# Tuning a minibinder against a Flavobacterium CUB domain-containing protein

The target was a CUB domain-containing protein from an unclassified Flavobacterium, or possibly one domain of it.

Target sequence: MNQITKSALLLSISFLIFSCSGNGDCTKTITIPELVITSPTGTSYNPAYKMEVPCDYEVTPIKELDKLQNFTYEVIQFQFTPDTGNNTSRFQFKIKLNNPNNYTVKGTAKITVDADGLVSSSDFGSATSLPCNQIEANSNCTITFDKESSLNLGVVKSVKLVNVEFIITK

Starting 64-residue binder: DAAQRLRAYFFLLLMGNGDDGLRERVAEEILAEYGVERIEELDPQELRELIDERVAEAREAAQQ

The site combined hydrophobic strand residues, including target F80, F91, A115, L118 and F145, with charged K147 and a loop spanning N152 to V156. The binder laid its first helix across the strands, while its second met target K147 and L153. All structures and binding effects described here were computed, and none were measured.

Each variant was made from the template, the best design up to that point. Mutations always refer to the binder.

## 1. E49K

E49, in helix 3, had no steady contact with the target. Reversing its charge was predicted to be harmless, and the template was kept. The lysine found no lasting partner either, which probably explains the indifference.

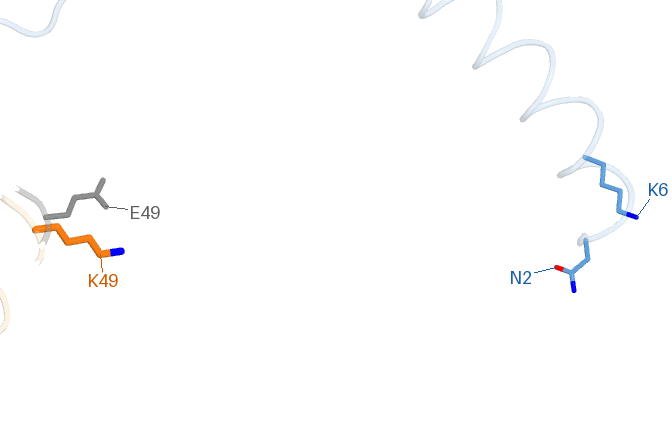
E49K with target N2 and K6, showing the old side chain in gray, the new in orange and target residues in blue. Each close-up shows one of several predicted models, with close polar atoms joined by dashes; only those that persist from model to model count as bonds in the text.

## 2. A8K

A8, in helix 1, rested against target A115 and L118. Lysine was predicted to be tolerated but was not adopted. It touched target L118, formed a salt bridge with D116 and hydrogen-bonded to the V155 backbone. Binder Q4, R7 and F11 lost contacts, perhaps cancelling those gains.

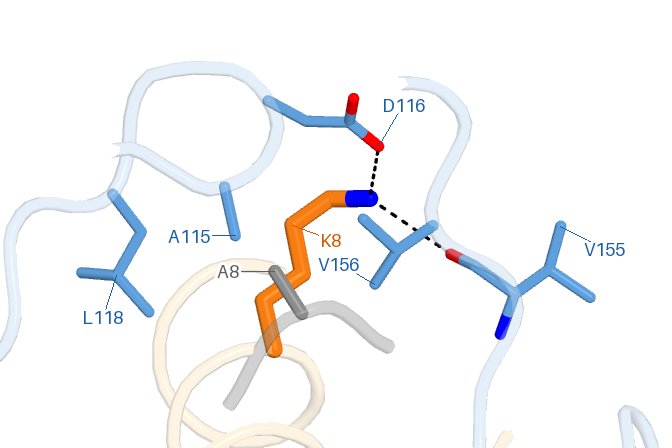
A8K with target A115, D116, L118, V155 and V156.

## 3. G16S, G18S and I39V

G16, ending helix 1, made a backbone hydrogen bond to target S122, and loop residue G18 grazed target T41 and S126. In the next loop, I39 paired backbones with target N152 and touched L153.

Predicted binding was stronger, and this became the template. S16 packed against target F124, S18 hydrogen-bonded to the target T41 backbone, and V39 preserved isoleucine's contacts. Replacing flexible glycines may have steadied the end of the helix, though no mutation was tested separately.

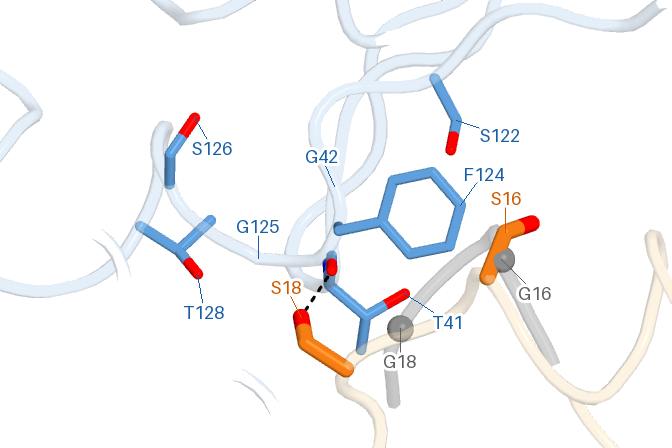
G16S and G18S with target residues including T41, S122, F124 and S126.

## 4. M15L and E28A

M15 reached from helix 1 to target F91, F145, K147 and S149, while E28 in helix 2 leaned on target L153. The variant was a far poorer predicted binder. L15 missed target F91 and S149, and A28 only brushed target L153. Branched leucine may lack methionine's reach, but either mutation could be responsible.

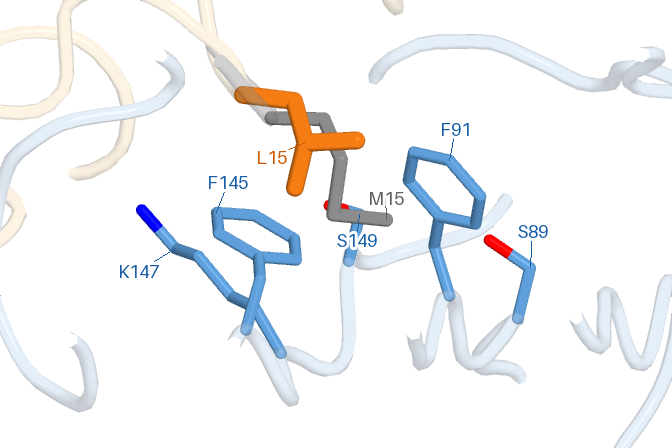
M15L with target S89, F91, F145, K147 and S149.

## 5. A8Y and R23M

A8 sat against target A115 and L118, whereas R23 in helix 2 had no regular target partner. The predicted effect was negative. The binder shifted, Y8 hardly reached target L118, and binder F11 lost target F80. A rigid ring may fit poorly where a flexible lysine could bend away, although R23M may have contributed.

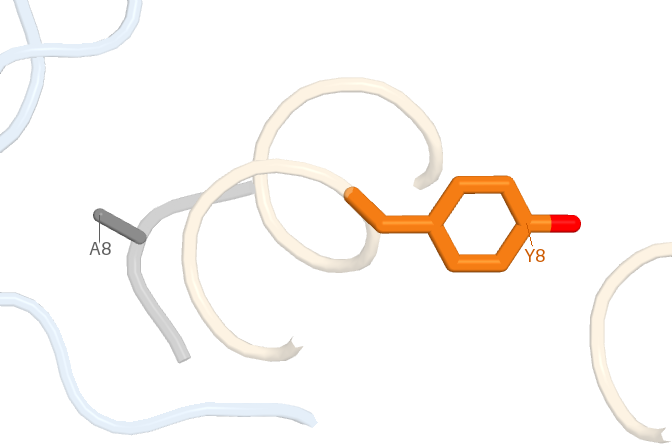
A8Y, with the old binder laid onto the new pose.

## 6. A8I and E37N

A8, beside target A115 and L118, was mutated along with loop residue E37, which skimmed target N152. The pair was predicted to be very damaging. The binder could not be placed reliably, so contacts offer no explanation. Crowding by isoleucine's branch near the backbone is one possibility.

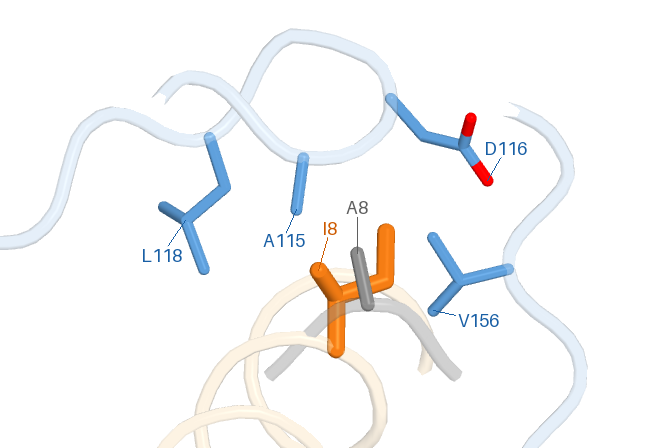
A8I with target A115, D116, L118 and V156.

## 7. L14F and D52L

L14, in helix 1, touched target L153 and made a backbone hydrogen bond to target K147. D52, in helix 3, lay outside the interface. This variant was a better predicted binder and became the template. F14 kept the same partners, and L52 gained none. The ring may have covered target L153 better, but the contacts cannot say which mutation helped.

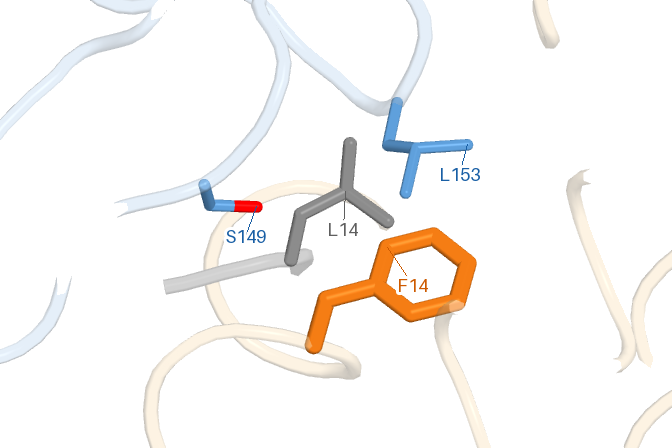
L14F with target S149 and L153.

## 8. F14M

The new F14, next to target K147 and L153, was changed to methionine. This was predicted to be advantageous and was carried forward.

M14 retained those contacts. Binder R7 gained a backbone hydrogen bond with target V155 and binder A27 met target L153, although binder M15 lost target F145. Unbranched methionine may have let the helix settle more comfortably than leucine or phenylalanine did.

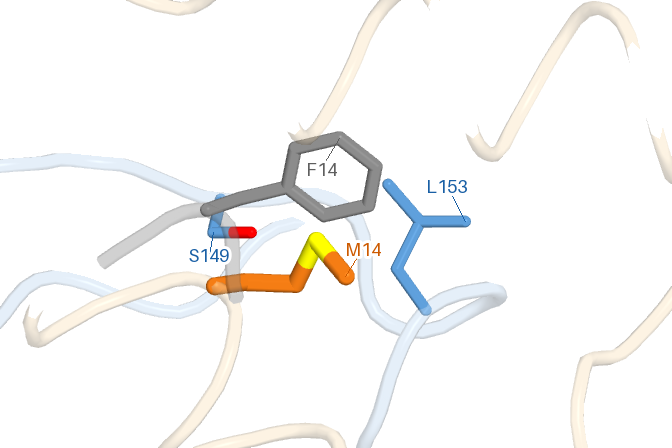
F14M with target S149 and L153.

## 9. E33D, E49K and L50H

E33 in helix 2 and E49 and L50 in helix 3 made no persistent target contacts. Predicted binding was much weaker, and no trustworthy pose emerged. E49K alone had been tolerated earlier, so suspicion falls on the others. Aspartate suits helices poorly, and histidine might disturb the binder's own packing.

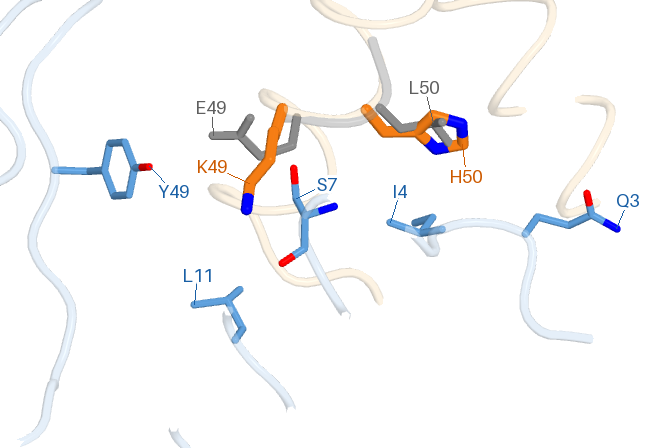
E49K and L50H laid onto the earlier design's pose, with target Q3, I4, S7, L11 and Y49.

## 10. D20E

D20, in the loop after helix 1, did not consistently touch the target. Lengthening it was predicted to be harmful. E20 also lacked a partner, and binder R7 lost its backbone bond with target V155. Aspartate may have supported the loop's shape, though the contacts leave the cause unclear.

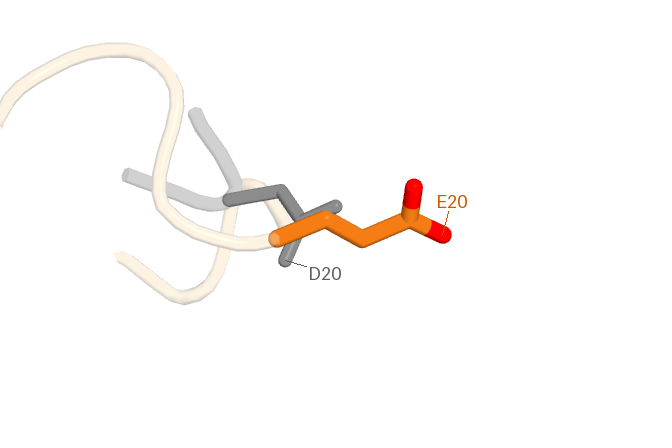
Close-up of D20E.

## 11. L12R

L12, in helix 1, lay against target A115 and L118. The predicted effect of arginine was strongly negative. R12 touched target S120 instead, and binder Q4 lost its hydrogen bond to target D116. A charged side chain was probably a poor substitute on this hydrophobic patch.

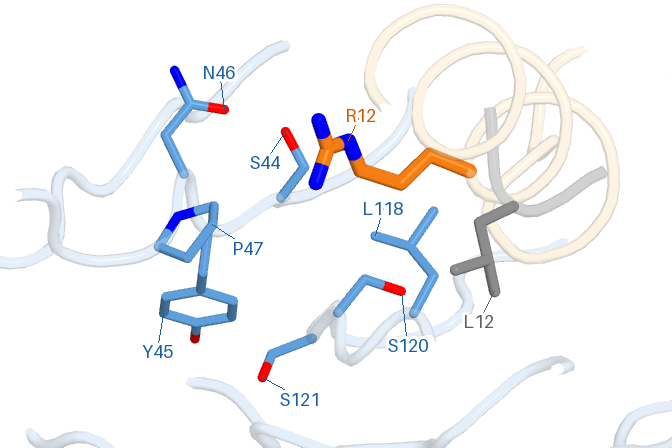
L12R with target residues including L118, S120 and S121.

## 12. S18Q, Q45E and R48M

In this template, loop residue S18 nestled against target G125 and S126. Q45 and R48, in helix 3, had no stable target contacts. The variant was a poorer predicted binder. Q18 moved to target G42, and binder S16 lost target F124. Glutamine may have been too long for this spot, but the helix 3 charge changes could also matter.

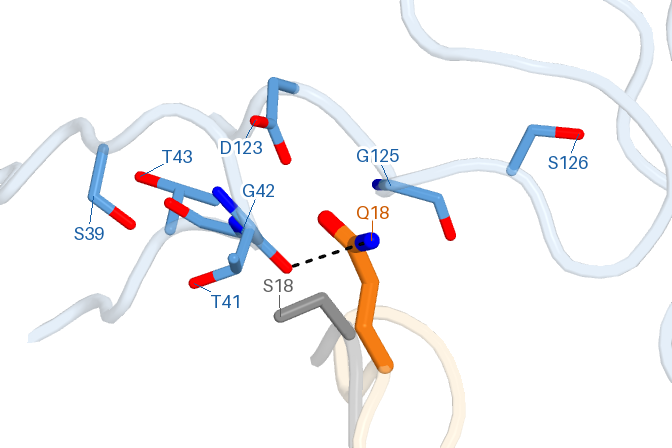
S18Q with target residues including T41, G42, G125 and S126.

## 13. F10M, S18K and E28D

F10, in helix 1, lightly touched target L153 and G154. S18 met target G125 and S126, and E28 met target L153. Together, the mutations were predicted to be very harmful.

M10 stayed at the margin, K18 touched target T41 and G125, and D28 scarcely reached target L153. As in variant 4, shortening E28 accompanied a large loss, suggesting that its length matters without isolating the effect.

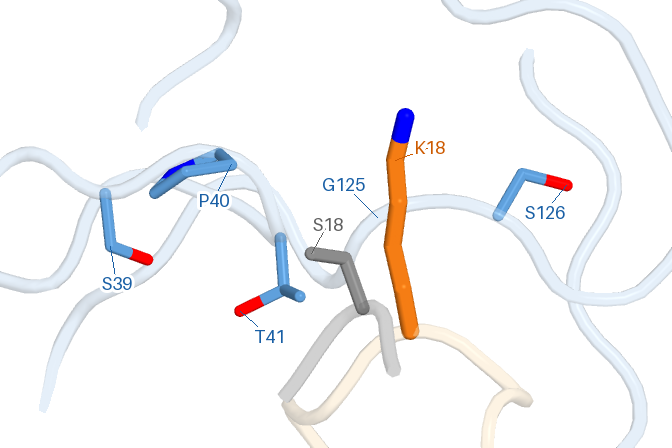
S18K with target S39, P40, T41, G125 and S126.

## 14. F10D

F10, with its glancing contact to target L153 and G154, was now mutated alone. Predicted binding was far weaker. D10 held no target contact, the binder shifted, and binder R7 parted from target V155. Phenylalanine may have braced the binder's fold in a way that a short, charged residue could not.

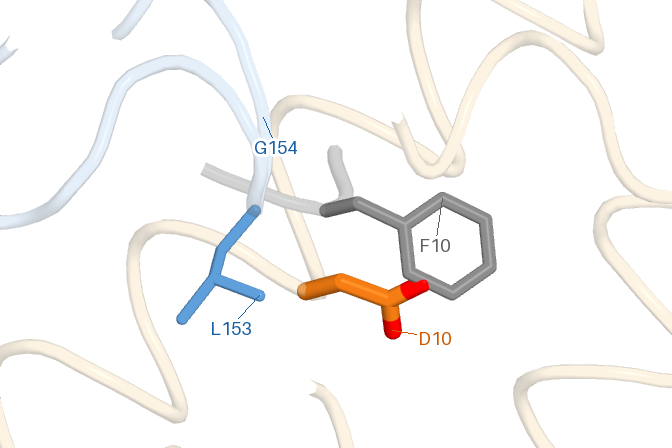
F10D with target L153 and G154.

## 15. E33L and R59A

Neither E33 in helix 2 nor R59 in helix 3 steadily engaged the target. Replacing them was predicted to be highly damaging. The new residues stayed off the interface, yet the pose moved, binder Q4 and R7 lost hydrogen bonds, and binder R23 approached the like-charged target K147. Disrupted interactions within the binder might explain the shift.

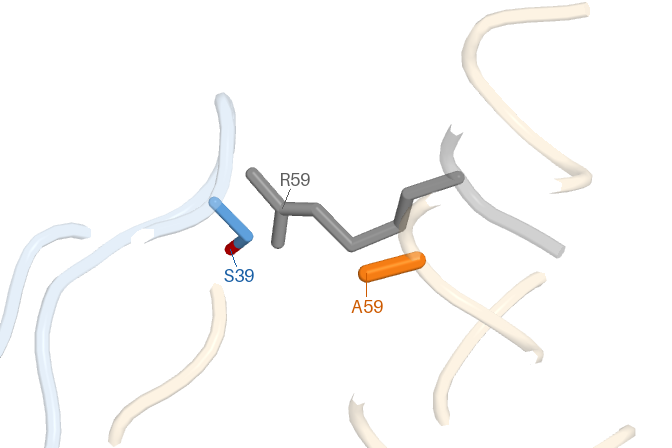
R59A with target S39, the old binder laid onto the new pose.

## 16. E24M

E24, in helix 2, formed a salt bridge with target K147 and touched L153. Methionine gave a much poorer predicted binder, with no dependable pose. The likeliest reason is that a neutral side chain could not replace the charge pairing.

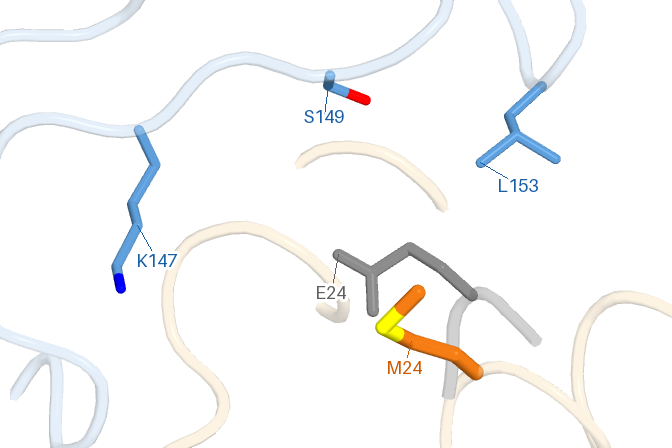
E24M with target K147, S149 and L153.

## What this target wants

The best design was variant 8, carrying L14M, G16S, G18S, I39V and D52L. It was a far better predicted binder than the start, with a confidently modelled interface.

Final sequence: DAAQRLRAYFFLLMMSNSDDGLRERVAEEILAEYGVERVEELDPQELRELILERVAEAREAAQQ

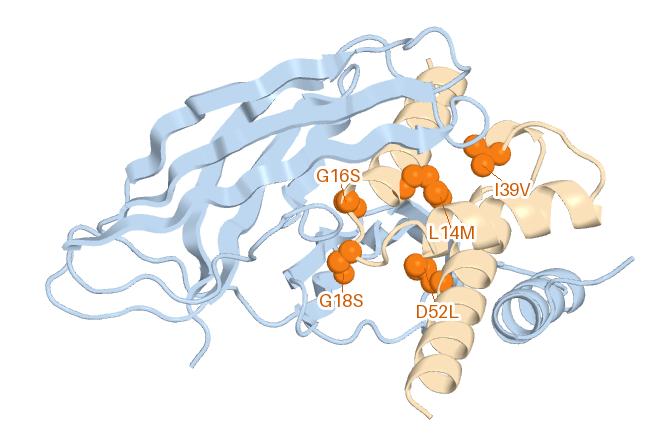
The final complex, with the target in pale blue, the binder in pale orange and side chains that differ from the start as orange spheres.

The predictions favor a hydrophobic face on helix 1: binder F11 against target F80, V156 and V159, binder L12 against target A115 and L118, and binder M15 reaching target F91. Methionine was preferred at position 14, beside target L153, and alanine sufficed at position 8.

Around that face, they favor an acidic E24 opposite target K147 and, less certainly, serines at 16 and 18 and a full-length E28. Backbone hydrogen bonds from binder R7 and V39 held target V155 and N152 in the model.

They argue against arginine at 12, aspartate at 10 and glutamate at 20, and more tentatively against aromatic or branched residues at 8. Positions away from the interface also deserve care, since some of the large predicted losses came from residues with no steady target contact.